# Recognizing a helix and its neighboring loop in an ATP-grasp protein

A surface that mixes hydrocarbon with charge poses a double problem: a binder must cover the nonpolar groups while leaving nearby ions either paired or in water. The site studied here, a helix and an adjacent loop on an ATP-grasp domain-containing protein from unclassified Lachnospiraceae, presented such a mixture. All structures and changes in binding described below came from calculation, and none was observed experimentally.

The target sequence was: MENSFRYEDEVVIEEYIKGREFACGVIDGEALPPIEIIPKTGFFDYANKYQDGATEEVCPANISEEISERMKELTVRAFHALKLNVYSRADFLLDEKGNLYCLEVNTLPGMTAASLLPKEANVAGIAYGDLCELIIKKSLEARYE

The starting minibinder, 73 residues long, was: SPEEERLNRAYEMVLEDMKKEGVEEEYIELYKIAFKNIPSIDKKYELILMFVQMLEQGEFDKDAILNFPEKNQ

In silico complex, binder last:
């Protein structure tokens, strides 16, 4: 059933917390529009779980402005509290009661054009090439501070 | 094209930084070879970012470099 593939994932299905999943990126201290990750079926299909096209991603996420702003605020707070530089991505779960849980902060998020953070940036008007150049420039600059 | 010029500038910035930081010649050569052989502009950016991350961590992963995905696009 589960493989001890990765960590927490052996966390076993019965401990799965029900809710909607989101990510929110931050670049140089400014949050990007949150993105929601939605399984394409209401039923989890094991064969397609990790395949490209197994989820639908909606950005900006279809959530209230209040929840969106809370998510952005938490993302920026985590970025500063962990003293991160340049960029990161925080992953969230929103439960049925409206509680937000930050599941992790990824300091090396995926950066393909199809990855979450670049999609958020695109919605904010930052084309992929511009995003990459910005991150590269800022990352090199941060090493000398 | 302007897009390619921007990409090449990013490539050169990282290459020069690796040289300045004293990165082993083996990794510098792997960077050059991989960049040359990748056909996609987006994939070239991914390669450059991977090397930036390794510079930031202070640690180079030869297997990750050698297995960097290449896709026809």
């Amino acid at each position: 059933m589960e493989n001890s593939f990765r960590y927490e994932d052996e966390v076993v299905i019965e401990e799965y917390i029900k809710g909607r999943e989101f990510a929110c990126g931050v670049i140089d201290g400014e949050a990007l529009p949150p993105i929601e990750i939605i399984p394409k079926t209401g039923f989890f299909d094991y064969a397609n779980k990790y395949q490209d096209g197994a989820t639908e991603e909606v950005c900006p996420a279809n959530i209230s402005e209040e929840i969106s702003e809370r998510m952005k605020e938490l993302t920026v707070r985590a970025f500063h509290a962990l003293k991160l530089n340049v960029y990161s991505r925080a992953d969230f779960l929103l439960d049925e009661k409206g509680n937000l849980y930050c599941l992790e902060v990824n300091t090396l998020p995926g950066m393909t054009a199809a990855s979450l953070l670049p999609k958020e940036a695109n919605v904010a008007g930052i084309a992929y090439g511009d995003l990459c150049e910005l991150i590269i420039k800022k990352s090199l600059e941060a090493r000398y501070e | 094209s302007p897009e390619e010029e921007r990409l090449n500038r990013a490539y050169e910035m990282v290459l020069e930084d690796m040289k300045k930081e004293g990165v082993e010649e083996e990794y510098i050569e792997l960077y050059k070879i991989a960049f040359k052989n990748i056909p996609s502009i987006d994939k070239k950016y991914e390669l450059i970012l991977m090397f930036v991350q390794m510079l930031e961590q202070g640690e180079f992963d030869k297997d990750a470099i050698l297995n960097f995905p290449e896709k026809n696009q």

The target helix ran from acidic D130 and E133, past nonpolar I136 and L140, to R143 and Y144. Binder helix 1 lay along these residues, while binder helix 3 met C132, I135, I136 and the loop residues L108, M111 and T112. Each design was made from, and compared with, the best one so far, called the parent.

## The target helix and the adjoining loop

The first mutation, V14L, enlarged a valine in binder helix 1 that grazed the target's I136 and L140. The design was predicted to bind more weakly and was set aside. Leucine kept only a marginal contact with L140, suggesting that the longer side chain fitted this margin less well.

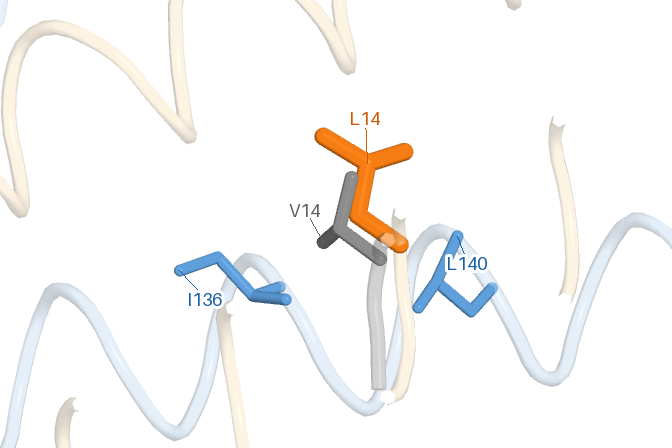
V14L is shown beside target I136 and L140, with the old side chain gray, the new one orange and target residues blue. Each close-up shows one of several predicted models, with close polar atoms joined by dashes; the description keeps to bonds found in a majority of the models.

E46K and L55I were made together in binder helix 3, where E46 rested against target T112 and L55 brushed R143. The calculation strongly disfavored the pair. No reliable bound arrangement emerged, so the contacts could not distinguish the effect of charge reversal from that of a differently branched side chain.

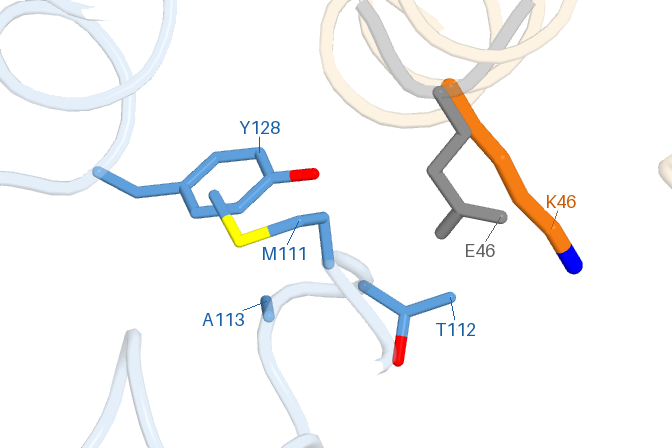
E46K is shown with target M111, T112, A113 and Y128.

R6H with E46L replaced the binder arginine that paired with target D130 and leaned on E133, along with the glutamate beside T112. This was predicted to be severely damaging, and again the binder could not be placed with confidence. A shorter, mostly neutral histidine would make a poor partner for D130, but leucine beside the loop may also have contributed.

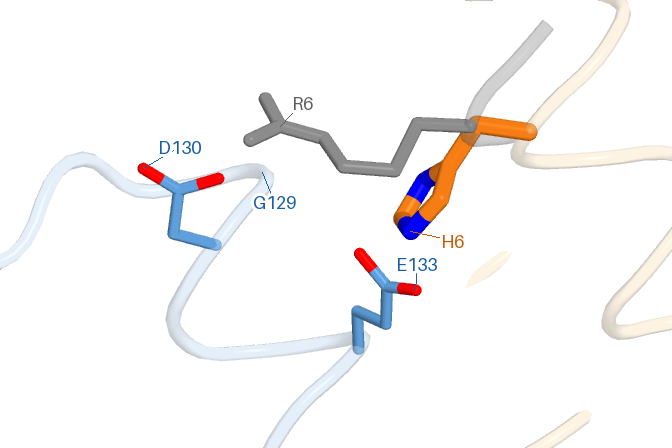
R6H is shown with target G129, D130 and E133.

E21I and I48N exchanged polar and nonpolar character at separate sites. Binder E21 had a salt bridge to target R143 and a hydrogen bond to Y144, while I48 lay against I136. Weaker binding was predicted. Both replacements only skimmed their former partners, although binder Q57 settled against L108. Losing an ion pair, losing nonpolar cover, or both could account for the result.

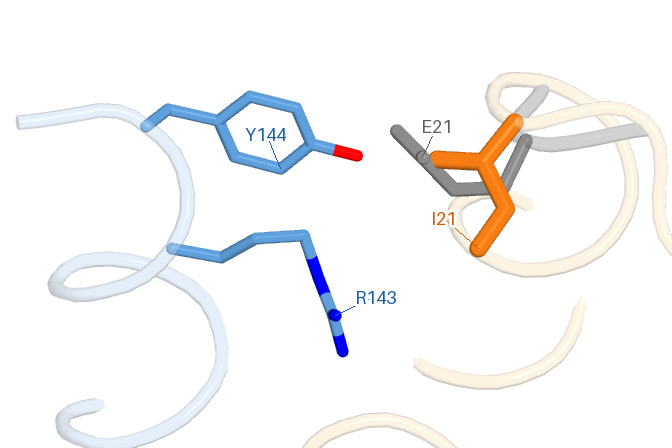
E21I is shown with target R143 and Y144.

Another design combined R9E, at a binder arginine in slight contact with target E133, with E46K beside T112. It was predicted to bind much more weakly, and no dependable complex was obtained. Glutamate might have been repelled by E133. Lysine at 46 was also suspect, having appeared in both this design and the L55I pair, but it was never tested alone.

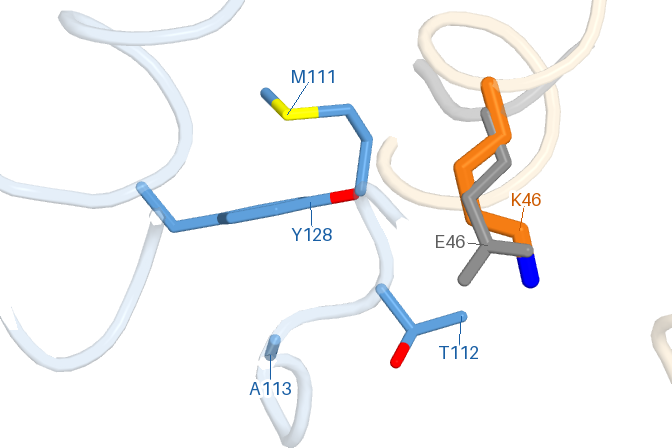
E46K is shown near target M111, T112, A113 and Y128.

## Around target R143 and Y128

E21D shortened the binder glutamate that engaged R143 and Y144, and Q57E put a charge on a glutamine at the fringe of target L108. The calculation favored this design, which became the parent. D21 kept the R143 salt bridge without the Y144 contacts, E57 had no lasting partner, and binder Q53 lost its hydrogen bond to target Y87. These contacts did not explain the gain, which could not be assigned to either mutation.

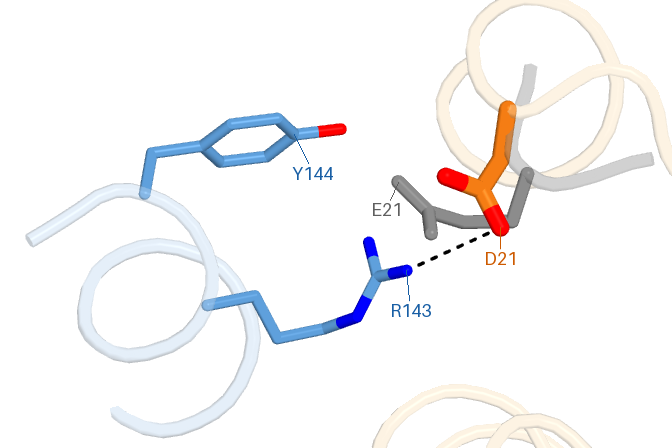
E21D is shown beside target R143 and Y144.

Y45E and E56D came next. The binder's Y45 ring covered target Y128, G129 and C132, while E56 hydrogen-bonded to S139 and lay along R143. Far weaker binding was predicted. E45 gave up Y128 and C132 and approached the like charge of E133; D56 traded the S139 bond for a salt bridge to R143. Binder R6 also lost its bridge to D130, among other shifts. Replacing a broad ring with an acid beside another acid was a plausible cause, though not an isolated one.

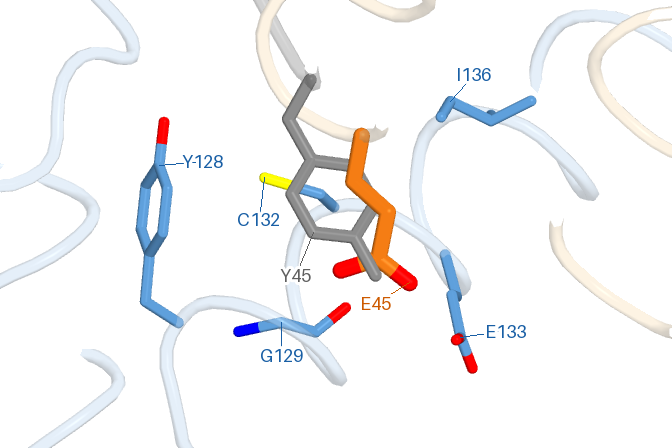
Y45E is shown with target Y128, G129, C132, E133 and I136.

D17Y and K20I made binder helix 1 less polar. D17 had contacted target L140, paired with R143 and hydrogen-bonded to Y144, which K20 only grazed. The mutations were predicted to be tolerated, without a gain, so the parent stayed. Y17 lay against L140 and Y144 but made neither polar bond, and I20 had no steady partner. Binder D21 picked up a hydrogen bond to Y144 and the L55 backbone one to R143, perhaps compensating.

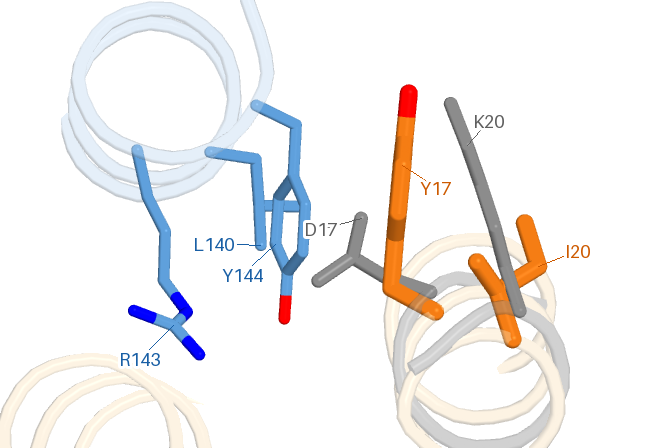
D17Y and K20I are shown with target L140, R143 and Y144.

## The loop and the acidic end of the target helix

E46Q, made alone, removed the charge from the binder side chain resting on target T112. Predicted binding was essentially unchanged, and the parent was retained. Glutamine kept the same contact, implying that size and polar character mattered more here than negative charge.

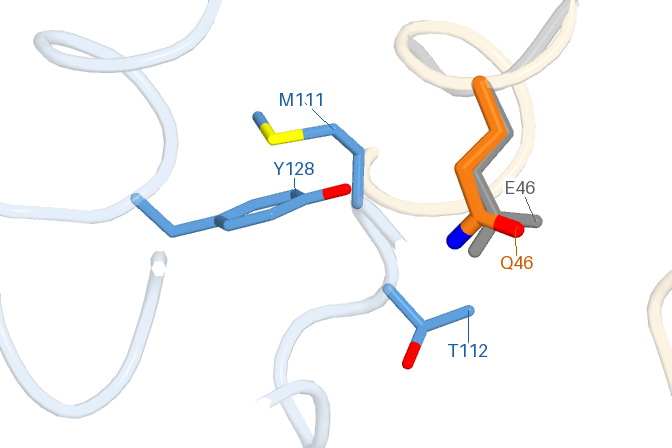
E46Q is shown with target M111, T112 and Y128.

E46Y put an aromatic ring in place of that same glutamate beside T112. The calculation disfavored it. Tyrosine lay against target L108 and M111 instead, and binder D42 moved onto T112 and A113. Meanwhile, binder Y45 lost G129 and V52 lost I136. The bulky ring appeared to win loop contacts at the expense of the fit of helix 3 against the target helix.

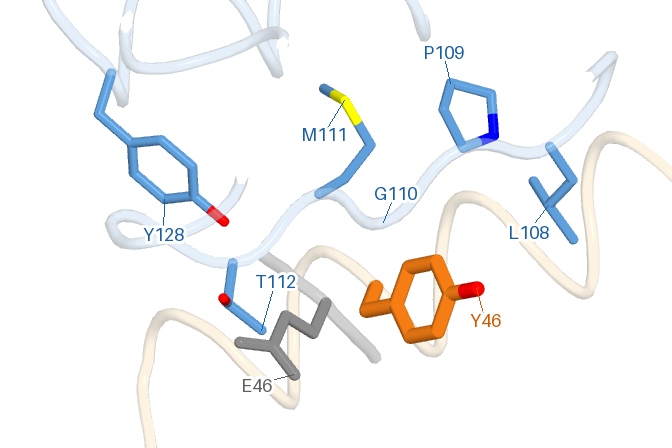
E46Y is shown with the target loop from L108 to T112 and with Y128.

Y45F removed the hydroxyl from the binder ring covering Y128, G129 and C132, while Q53R lengthened a residue lying against target L108. The pair was predicted to be highly damaging. F45 retained only C132, and R53 hydrogen-bonded to the target backbone at N85, Y87 and T107. Binder D42 and E46 gained bonds to the loop backbone, but V52 again left I136. The new bonds may have drawn helix 3 out of position, so the hydroxyl's own value remained unknown.

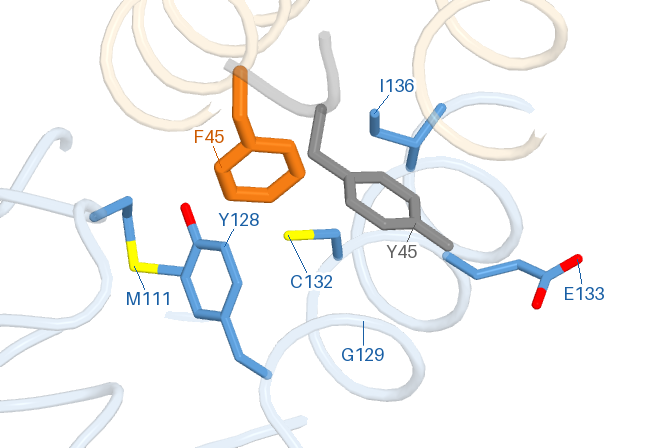
Y45F is shown with target M111, Y128, G129, C132, E133 and I136.

R6K changed only the binder cation that bridged to target D130 and lay against E133. This design was predicted to bind more tightly and became the parent. Lysine preserved both interactions, so the contacts offered no clear explanation. Its compact charged tip may have suited this acidic corner better than arginine's broad guanidinium group.

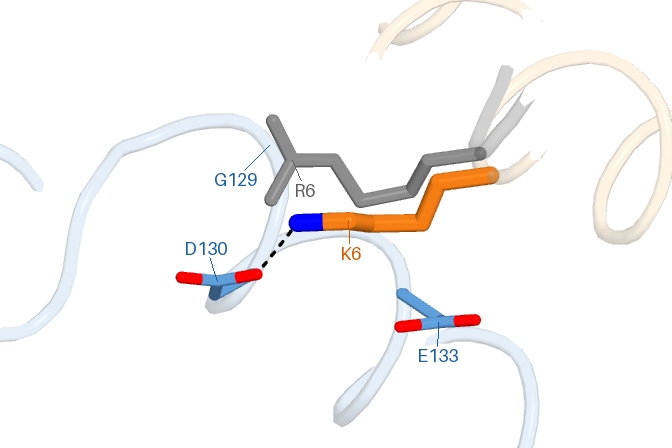
R6K is shown with target G129, D130 and E133.

## The surface from target E133 to R143

L55M and E56D altered adjacent binder residues that both lay against target R143, with E56 also bonded to S139. The calculation disfavored the combination. M55 met R143 through a backbone hydrogen bond, D56 formed a salt bridge to it but lost S139, and binder V52 slipped off I136. As in the earlier design containing D56, the new ion pair apparently failed to offset other losses.

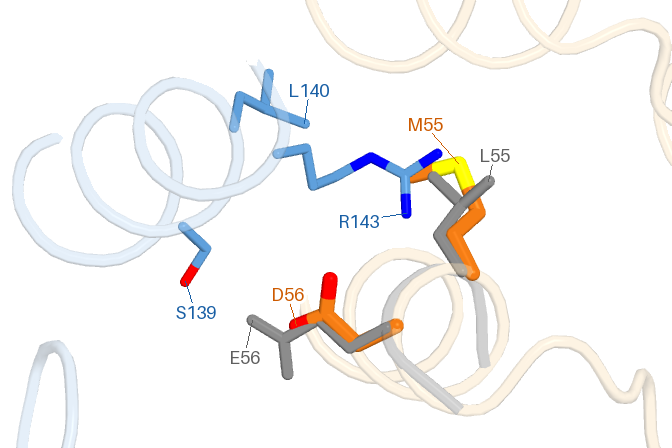
E56D and L55M are shown with target S139, L140 and R143.

M13F replaced a flexible methionine in binder helix 1 that rested against target K137. It was predicted to bind more weakly, although phenylalanine retained K137 and added L140. The contacts alone did not account for this; a rigid ring may have been harder to accommodate than a pliable chain.

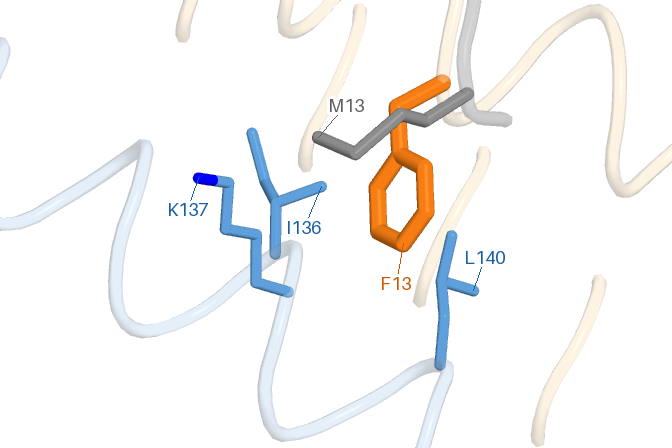
M13F is shown with target I136, K137 and L140.

V14T was paired with A34G. Binder V14 skimmed target I136 and L140, while A34, in helix 2, had no persistent target contact. The calculation was indifferent to the pair, and neither was kept. T14 made the same light contacts, G34 made none, and binder A10 and V52 gained contact with I136 and L140, respectively. Threonine resembles valine in shape, which may explain why this design fared differently from V14L.

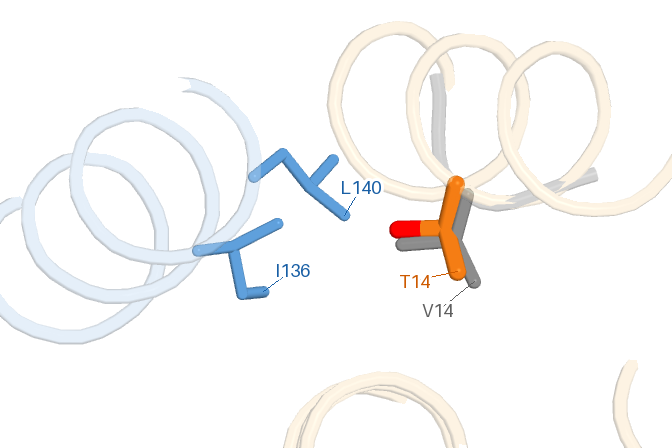
V14T is shown beside target I136 and L140.

R9Y and A10M changed a binder arginine then paired with target E133 and an alanine that scarcely reached I136. Predicted binding stayed about level, leaving the parent in place. M10 spread across E133, I136 and K137, but Y9 found no stable partner. Binder K6 took up a salt bridge to E133, while M13 gained L140 and Y45 gained I136. Gains from the larger residue at 10 may have been offset by the change at 9.

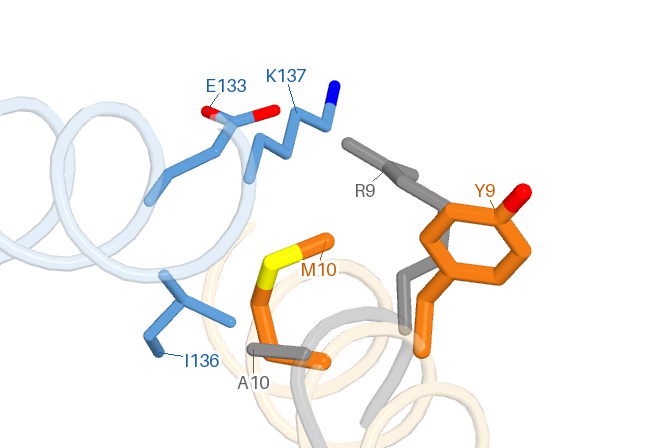
A10M and R9Y are shown with target E133, I136 and K137.

A10L enlarged the same alanine near I136, this time alongside P69V in binder helix 4, which made no steady target contact. The pair was predicted to be advantageous and became the parent. L10 covered E133, I136 and K137, binder M13 gained L140, and K6 replaced R9 as the ionic partner of E133. Leucine plausibly filled space over I136 and the hydrocarbon stems of its charged neighbors. However, methionine had reached the same residues without a net gain, and V69, though still without target contacts, could have acted through the binder's fold.

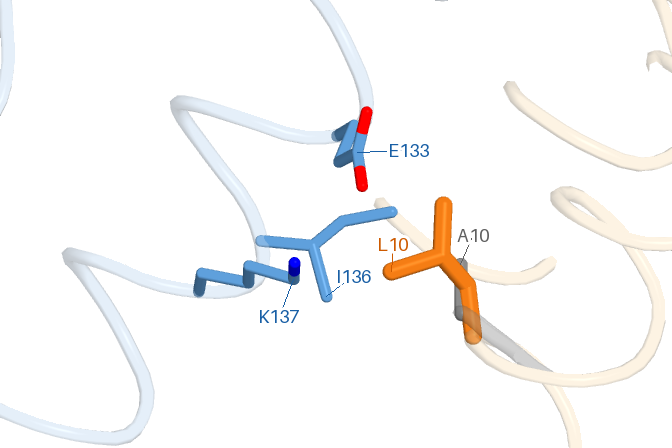
A10L is shown with target E133, I136 and K137.

M13L and E56N replaced the binder methionine lying across target K137 and L140 and the glutamate engaging S139 and R143. They were predicted to be tolerated, with no improvement, and were not carried forward. L13 kept only L140, which binder V52 now also met. N56 hydrogen-bonded to the S139 backbone and to R143. Holding both partners may have distinguished asparagine from aspartate, although the accompanying mutations differed.

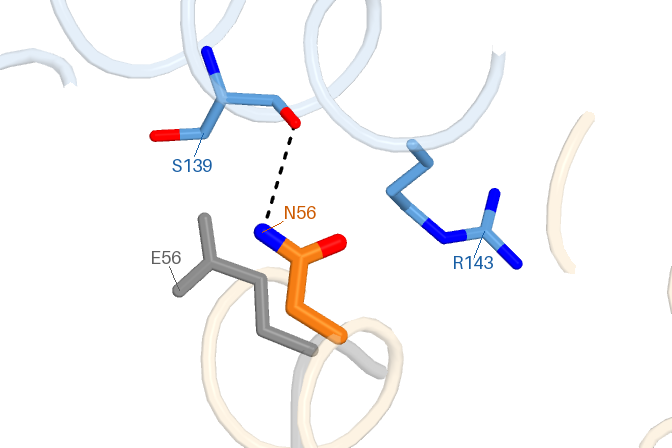
E56N is shown with target S139 and R143.

## The interface as a whole

The best design carried R6K, A10L, E21D, Q57E and P69V. It was predicted to bind far more tightly than the starting minibinder, with a confidently modelled interface.

Its sequence was: SPEEEKLNRLYEMVLEDMKKDGVEEEYIELYKIAFKNIPSIDKKYELILMFVQMLEEGEFDKDAILNFVEKNQ

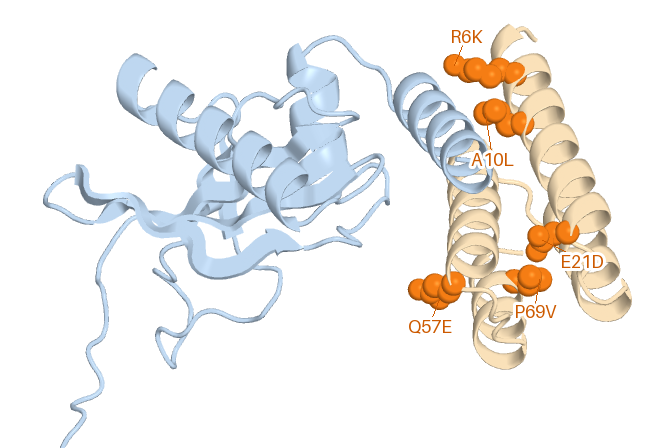
The final complex is shown with the target pale blue, the binder pale orange and the side chains that differ from the start as orange spheres.

The predictions favored a nonpolar center with complementary charges at its ends. In binder helix 3, I48, L49 and V52 covered target I136, with L49 extending to M111, C132 and I135, and Y45 lay over Y128, G129 and C132. Helix 1 contributed L10 and a flexible M13 across I136, K137 and L140, with a valine-sized residue at 14. Lysine at binder position 6 suited target D130 and E133. At the other end, binder D17 and D21 paired with R143, although the D17 charge could be lost in one combination. The favored designs also had a polar side chain at 56 that reached both S139 and R143, and glutamate or glutamine at 46 beside T112.

The calculation disfavored aromatic bulk at binder positions 13 and 46 and leucine at 14. Paired mutations argued, less directly, against lysine or leucine at 46, an acid at 45, aspartate at 56, arginine at 53, and reversing the polarity of 21 and 48. Extra contacts at the edges tended to bring no predicted benefit when helix 3 lost part of its hold on I136.